A binder at this site on the TF-B3 domain-containing protein from Ficus carica faced a mixed chemical problem: exposed aromatic and aliphatic side chains lay among charged residues and polar loop backbone. Covering the former without leaving the latter short of hydrogen-bond partners was the task posed to a nanobody (VHH). All structures were predicted, and every statement about binding came from computation on them rather than from measurement.

Target sequence: MEFLQKKLKKTDITEKLTVPSEWLGDILPYPPRNHDEVRFEVSLISLNDKSTIKSYPFVLSTRPIGFLKPVLQSKGWLAFVRETGLGIGDTIHIRKDGNGQIQVGIEYDFARRMTTY

Starting nanobody: QVQLVESGGGLVQPRGSLRLSCAASGFTGIILFASWYRQAPGKEREMVSTIFLLNDRTNYSDSVKGRFTISRDNAKNTVYLHMNSLKPEDTAVYYCNAQYLGQRPWGQGTQVTVSS

In silico complex, binder last:
Amino acid sequence: MEFLQKKLKKTDITEKLTVPSEWLGDILPYPPRNHDEVRFEVSLISLNDKSTIKSYPFVLSTRPIGFLKPVLQSKGWLAFVRETGLGIGDTIHIRKDGNGQIQVGIEYDFARRMTTY
Amino acid sequence: QVQLVESGGGLVQPRGSLRLSCAASGFTGIILFASWYRQAPGKEREMVSTIFLLNDRTNYSDSVKGRFTISRDNAKNTVYLHMNSLKPEDTAVYYCNAQYLGQRPWGQGTQVTVSS
């Protein structure tokens, strides 16, 4: 299955990940019936060989008020951001593999690193 | 905690070559990306090269493209900067920096001096 991707914005790095709607169902689980949260595991992988580096627990929240986008809750997501050094302009790539494993890859933005230090 | 140690600096003639090494000490994990920076006297520290190990990308500043090559030895958990066609303006202290899970350590630096 092909990866979907999102280029990270400031609020994604500082608050919580706003989830593109097309990720739900095919890649990320919907919350169970009568619930607005679901817990799942995501594997950080190398995009080179798809090998797993580490798994992370995330919580996806839907908001019952109409147009609000789902999010990955701050606690799990920001821990992942800190551990991986993700920043504004970096891109995450996500898919579900043939075994149902949810995988995330990282494409770091070189221009951001050029102006640091 | 991971600590980085640079080595391989020294005095070299123009058009000469050097290989810098950046080795981890202590607990070692997987490097997600690593960069070489340099700082000449009276100048700001500047990025020289970065290797992104999660997608096999390498990038270089314009001043070193075609002359420098960044690489990694997975077995030794070491990052290298191969410097060829060295010029006096390459004279600087060279620092490595690497992103591991949960840490982004700096090395102490290694001096490279290019003089005729």
């Amino acid at each position: 299955m092909e990866f979907l991707q999102k280029k990270l914005k400031k609020t994604d790095i500082t608050e919580k990940l706003t989830v593109p709607s097309e990720w739900l169902g095919d890649i990320l689980p919907y919350p169970p019936r009568n619930h607005d949260e679901v817990r799942f595991e995501v594997s950080l992988i190398s995009l080179n060989d798809k090998s797993t580096i580490k798994s992370y627990p995330f919580v996806l929240s839907t908001r019952p008020i109409g147009f609000l986008k789902p999010v990955l809750q701050s606690k799990g997501w920001l821990a992942f951001v800190r551990e991986t050094g993700l920043g504004i302009g970096d891109t995450i790539h996500i898919r579900k593999d043939g075994n149902g494993q949810i995988q995330v890859g990282i494409e770091y933005d070189f221009a951001r690193r050029m102006t640091t230090y | 905690q991971v600590q980085l140690v640079e080595s391989g600096g020294g005095l070299v003639q123009p058009r000469g070559s050097l290989r810098l090494s950046c080795a981890a000490s202590g607990f070692t994990g997987i490097i997600l990306f690593a960069s070489w920076y340099r700082q000449a006297p009276g100048k700001e520290r500047e990025m020289v090269s970065t290797i992104f190990l999660l997608n096999d990308r390498t990038n270089y500043s314009d001043s070193v493209k075609g002359r420098f090559t960044i690489s990694r030895d997975n077995a030794k958990n070491t990052v290298y900067l191969h410097m060829n066609s060295l010029k006096p303006e390459d004279t600087a202290v060279y620092y490595c920096n690497a992103q591991y899970l949960g840490q982004r350590p700096w090395g102490q630096g290694t001096q490279v001096t290019v003089s005729s």

Residues were numbered sequentially along each chain, not by an antibody scheme. Each design added mutations to the baseline, the best nanobody up to that point, and was compared with it.

## Design 1

For p.Ile30Leu with p.Phe33Trp, predicted binding was sharply down. In the baseline's CDR1, Ile30 had rested on target Ile53, and Phe33 against target Tyr108 and Arg113. The variant could not be placed reliably. The larger indole may have crowded the site, but its effect was inseparable from that of the leucine.

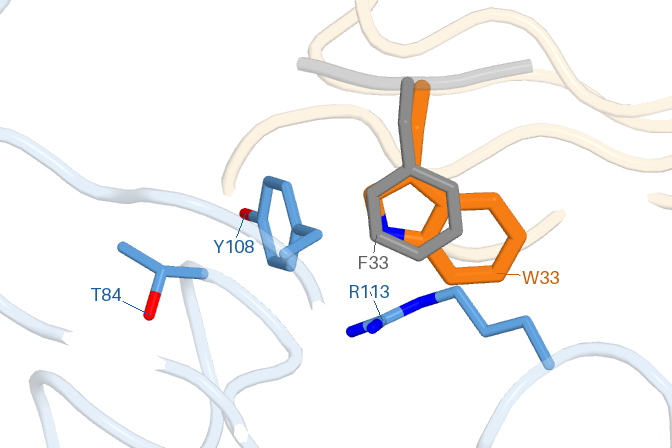
The p.Phe33Trp site near target Thr84, Tyr108 and Arg113, with the old side chain gray, the new one orange and target residues blue. Throughout, dashed lines are the polar contacts of just the one model drawn; some don't hold up in repeat predictions, and the text doesn't count them.

## Design 2

With p.Gln99Asn in place, the modelled target was engaged less well than by the baseline. Gln99 in CDR3 had hydrogen-bonded to the backbone of target Glu83 and lain against Thr84 and Gly85. Asn99 only grazed them, and binder Leu32, Phe33 and Leu101 also lost some packing. One methylene shorter, the amide probably lacked the reach.

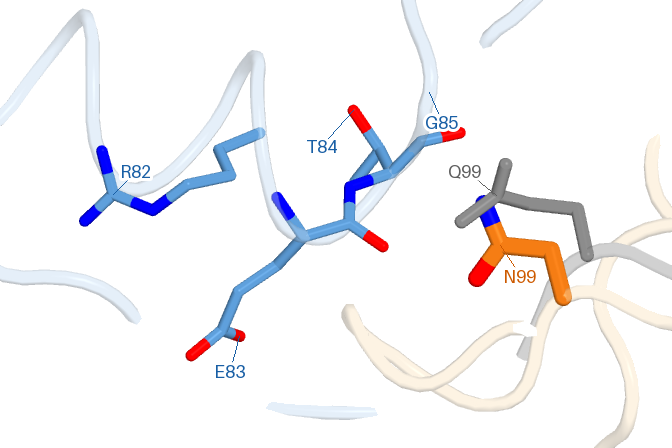
The p.Gln99Asn site with target Arg82, Glu83, Thr84 and Gly85.

## Design 3

Predicted binding strength for the p.Leu54Phe variant was far lower than for the baseline. Leu54 in CDR2 had nestled against target Ser46 and Ile106 while its backbone paired with that of target Leu47 and Asn48. No dependable complex emerged with phenylalanine, suggesting that a rigid ring did not fit a space occupied by leucine.

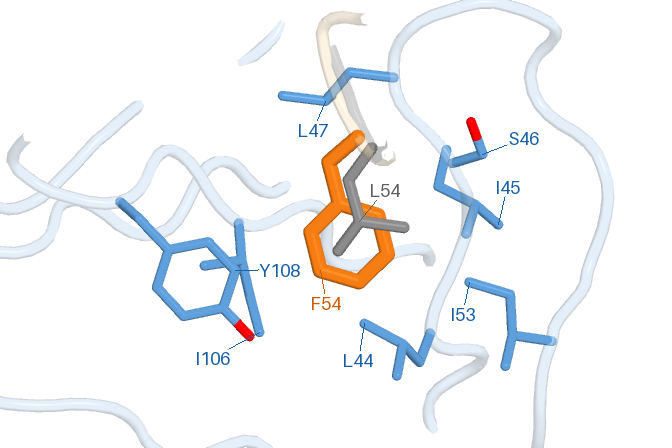
The p.Leu54Phe site with target residues including Ser46, Leu47 and Ile106.

## Design 4

Relative to the baseline, p.Phe52Leu with p.Leu101Glu greatly weakened the predicted association. Phe52 in CDR2 had contacted the rings of target Tyr108 and Phe110, and Leu101 in CDR3 had lain against target Lys54 and Glu83. The variant's binding mode was unresolved. Either lost aromatic packing or a carboxylate beside Glu83 could have been responsible.

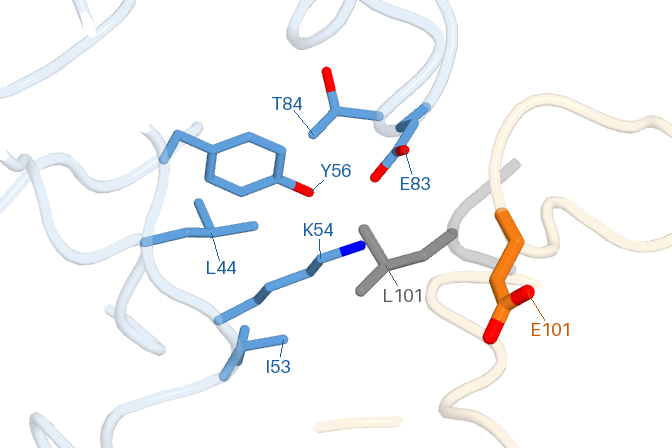
The p.Leu101Glu site with target residues including Lys54, Tyr56 and Glu83.

## Design 5

For p.Ile30Leu with p.Phe52Leu, the prediction was a steep fall in binding. No reliable model showed what became of the contacts with target Ile53, Tyr108 and Phe110. Both mutations preserved hydrophobicity, so side-chain shape probably mattered at one position or both.

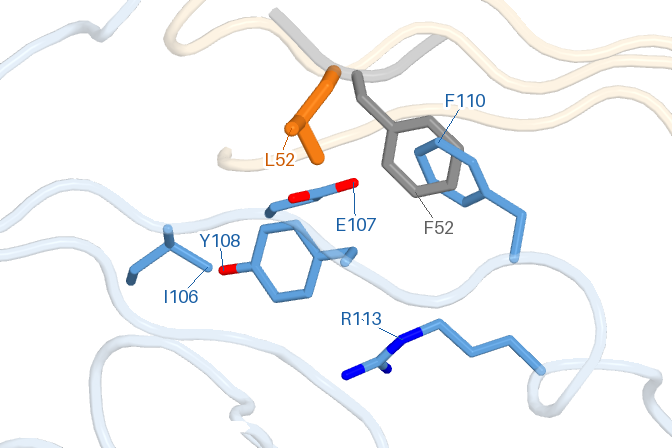
The p.Phe52Leu site with target residues including Tyr108, Phe110 and Arg113.

## Design 6

With p.Leu32Ile and p.Leu54Phe in place, predicted engagement was much poorer than for the baseline. Leu32 in CDR1 had sat against target Thr84 and Tyr108, but the variant's placement was uncertain. Since Phe54 alone had produced a similar loss, little could be inferred about Ile32.

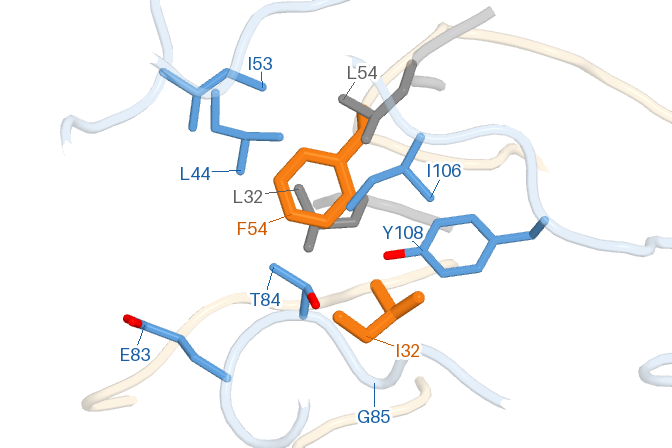
The p.Leu32Ile and p.Leu54Phe sites with target residues including Thr84, Ile106 and Tyr108.

## Design 7

Computed binding for the p.Leu32Asn and p.Leu101Ala variant seemed far weaker than for the baseline, and no trustworthy complex formed. One leucine became polar and the other shrank to a methyl side chain. Together they plausibly removed nonpolar cover from target Glu83, Thr84 and Tyr108, in unknown shares.

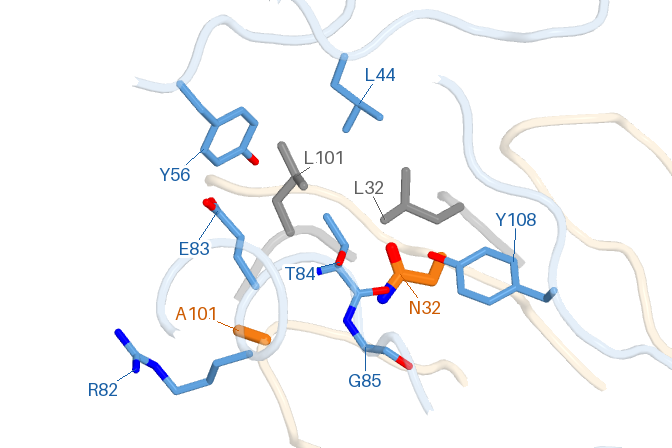
The p.Leu32Asn and p.Leu101Ala sites with target residues including Glu83, Thr84 and Tyr108.

## Design 8

Compared with the baseline, p.Phe52Leu with p.Asp56Gly severely weakened the modelled association. Asp56 in CDR2 had held target Asn48 through packing and hydrogen bonds. The variant had no settled orientation. Glycine removed a side chain and may have loosened the loop, although Leu52 had already accompanied large losses.

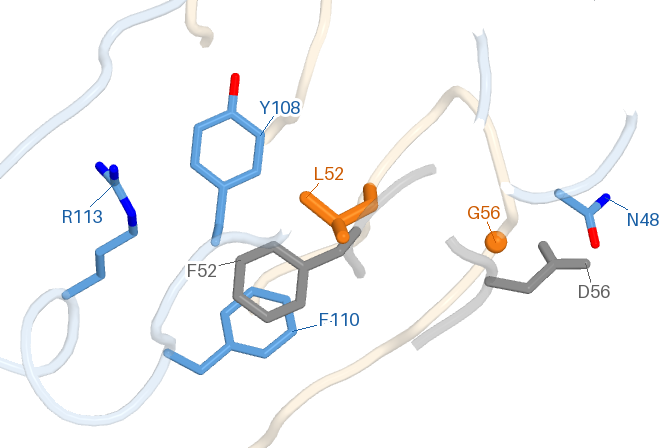
The p.Phe52Leu and p.Asp56Gly sites with target Asn48, Tyr108, Phe110 and Arg113.

## Design 9

For p.Asn55Ser with p.Leu101Tyr, computed binding dropped sharply. Asn55 in CDR2 had leaned on target Leu47, and the new contacts could not be established. Serine may have been too small there, or tyrosine too bulky beside target Lys54 and Glu83.

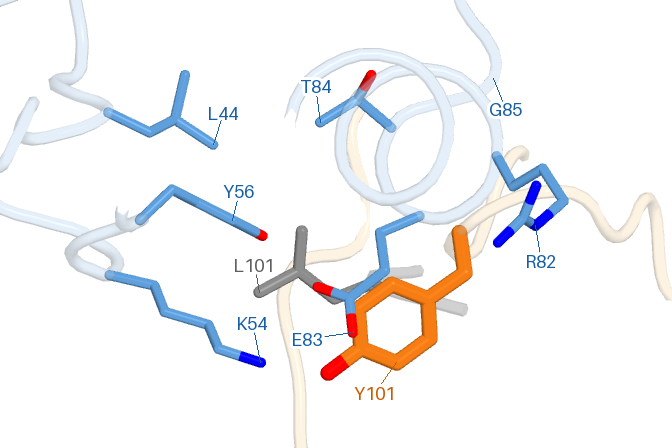
The p.Leu101Tyr variant laid onto the earlier design's pose, with target residues including Lys54 and Glu83.

## Design 10

With p.Leu32Asp and p.Gly102Tyr in place, the target was predicted to be engaged far less well. Gly102 in CDR3 had formed a backbone-to-backbone hydrogen bond with target Glu83. No credible complex was obtained. A charge against target Thr84 and Tyr108 was one possible cause, and added bulk at the glycine another.

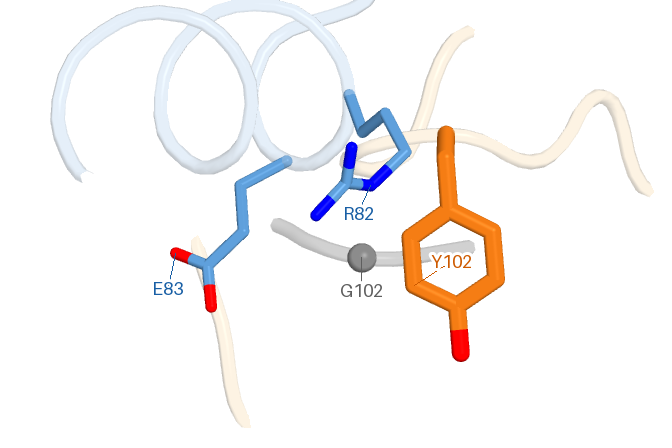
The p.Gly102Tyr variant laid onto the earlier design's pose, with target Arg82 and Glu83.

## Design 11

Predicted affinity for the p.Leu32Ile and p.Leu54Val variant was much lower than for the baseline, and its position on the target was undetermined. Both replacements branched at the β-carbon, and valine may have fallen short of target Ile106. Neither was tested alone.

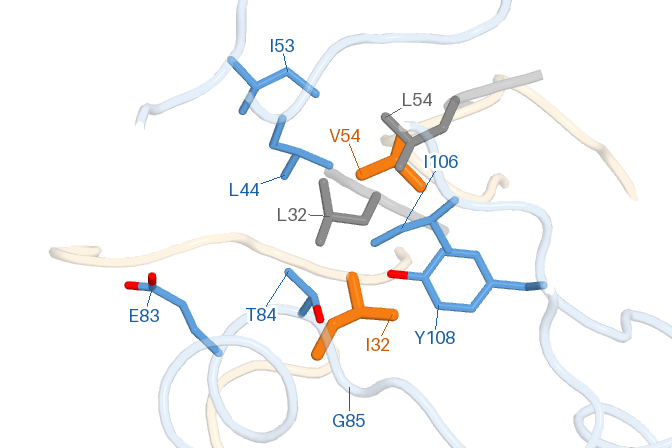
The p.Leu32Ile and p.Leu54Val sites with target residues including Thr84, Ile106 and Tyr108.

## Design 12

Relative to the baseline, p.Tyr100Glu strengthened the predicted association. Both the old and new residues at this CDR3 position merely brushed target Glu83, so direct contacts did not explain the gain. Binder Arg104 no longer lay near target Arg113, which may have eased repulsion between their positive charges. This design became the baseline.

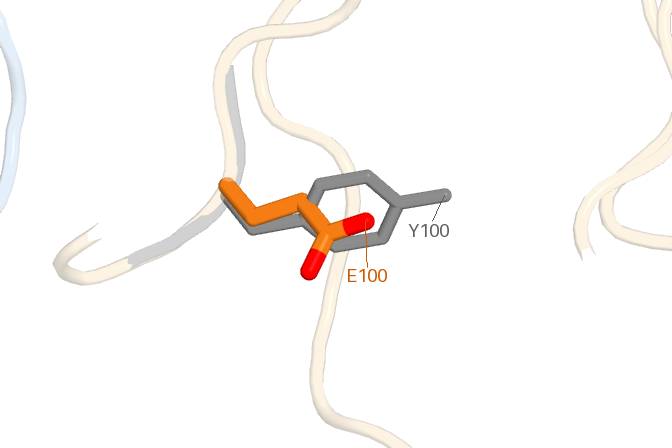
The p.Tyr100Glu site, with no target residue close enough to be drawn.

## Design 13

For p.Phe33His, predicted binding was far down. His33 still met target Tyr108 and Arg113, and framework Tyr37 gained a hydrogen bond to that arginine's backbone, but binder Arg104 again approached its like charge. The smaller, more polar imidazole probably covered this patch less effectively than a six-membered ring.

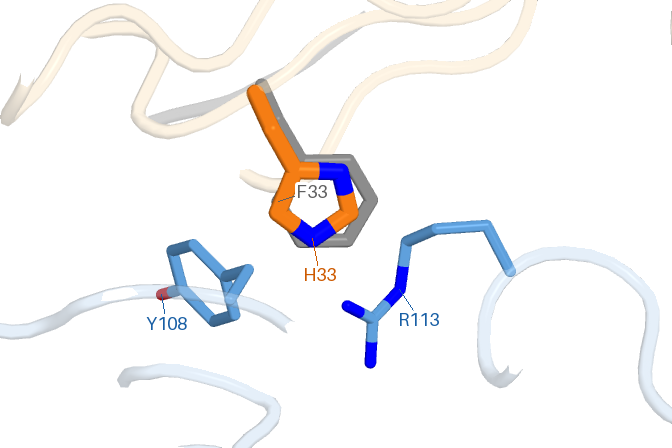
The p.Phe33His site with target Tyr108 and Arg113.

## Design 14

With p.Leu53Tyr and p.Gly102Tyr in place, modelled engagement was much worse than for the baseline. Position 53 in CDR2 kept its backbone hydrogen bond to target Asn48. Tyr102 hydrogen-bonded to target Lys54 and lay against Glu83, but the glycine's backbone pairing with Glu83 disappeared, as did binder Leu101's contact with Lys54. Binder Arg57 gained a salt bridge to target Glu107. The new polar contacts apparently did not compensate, though neither mutation was isolated.

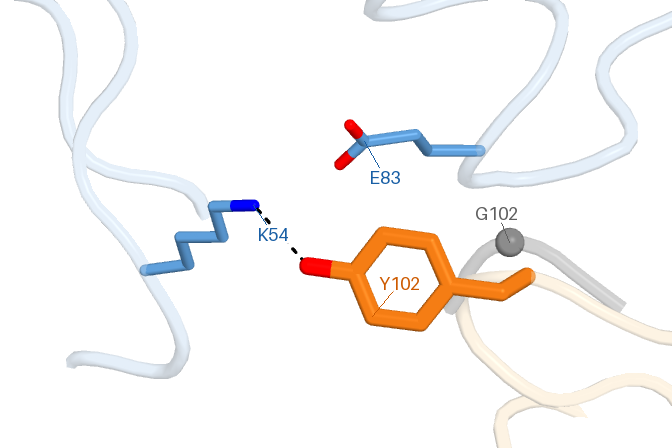
The p.Gly102Tyr site with target Lys54 and Glu83.

## Design 15

Computed binding strength for the p.Phe33Tyr and p.Asp56Asn variant was higher than for the baseline. Tyr33 retained the packing against target Tyr108 and Arg113 and added a hydrogen bond to the arginine, whose backbone also bonded to binder Tyr37. Asn56 preserved the aspartate's contacts with target Asn48, while binder Leu54 lost its backbone pairing there. The added hydroxyl was a plausible source of the gain, but removing the charge at position 56 could also have contributed. Both mutations were carried forward.

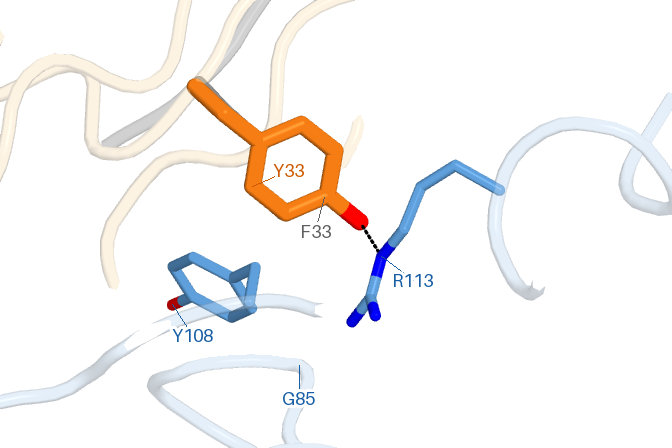
The p.Phe33Tyr site with target Gly85, Tyr108 and Arg113.

## Design 16

Against the baseline, p.Asn55Thr left the predicted association essentially unaltered. Thr55 kept the contact with target Leu47 and also reached Glu107. Binder Leu54 gained packing and a hydrogen bond with target Ser46, and binder Tyr37 met target Tyr117, but binder Leu53 lost its bond to target Asn48. These changes apparently cancelled, and Asn55 was retained.

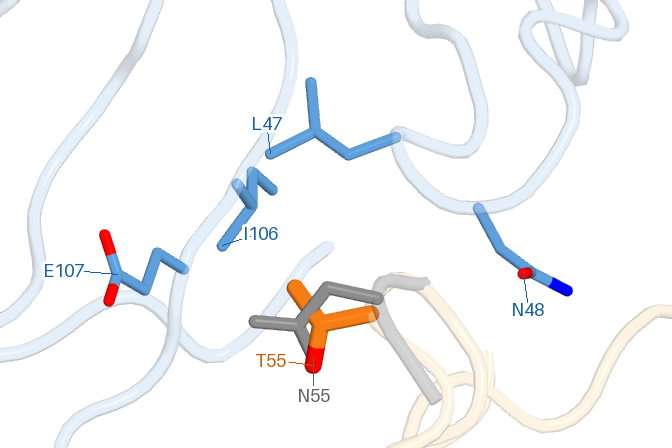
The p.Asn55Thr site with target Leu47, Asn48, Ile106 and Glu107.

## Design 17

For p.Leu53Ile with p.Glu100Phe, predicted binding was up. Binder Ile53 maintained the backbone hydrogen bond to target Asn48, Phe100 hardly reached target Glu83, and binder Asn56 lost its packing against Asn48. The contacts did not account for the improvement, but a negative charge at position 100 was evidently not essential. Both mutations were kept.

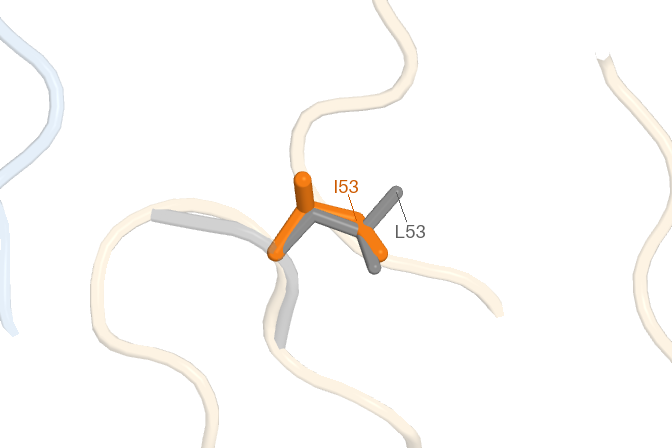
The p.Leu53Ile site, with no target residue close enough to be drawn.

## The resulting nanobody

Design 17 was the best overall, with a confidently modelled interface and far better predicted binding than the starting nanobody. Its net mutations were p.Phe33Tyr, p.Leu53Ile, p.Asp56Asn and p.Tyr100Phe.

Final sequence: QVQLVESGGGLVQPRGSLRLSCAASGFTGIILYASWYRQAPGKEREMVSTIFILNNRTNYSDSVKGRFTISRDNAKNTVYLHMNSLKPEDTAVYYCNAQFLGQRPWGQGTQVTVSS

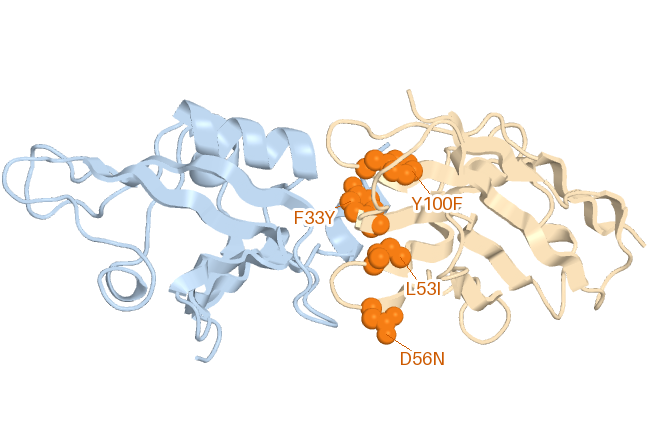
The whole final complex, with the target pale blue, the binder pale orange and side chains differing from the start shown as orange spheres.

## What the predictions favored

The predictions favored six-membered aromatic rings against target Tyr108, Phe110 and Arg113: phenylalanine at binder position 52, and tyrosine at 33, where it could also hydrogen-bond to the arginine. Framework Tyr37, Arg45, Met47 and Trp106, none of them varied, extended the interface over the target's C-terminal segment.

At the target's Leu47–Asn48 loop, the favored arrangement was CDR2 backbone hydrogen bonding, with leucine at binder position 54 against target Ile106. Around target Glu83 and Thr84, it was the reach of binder Gln99, the backbone of Gly102, and leucines at 32 and 101. Position 55 accepted asparagine or threonine, while the side chains at 53 and 100 were peripheral and their gains largely unexplained.

The clearest substitutions to avoid, each predicted to weaken binding on its own, were histidine at 33, phenylalanine at 54 and asparagine at 99. Replacing binder Ile30, Leu32, Phe52, Leu101 or Gly102 always accompanied large predicted losses, but only in paired mutations, so the case for keeping each was less direct.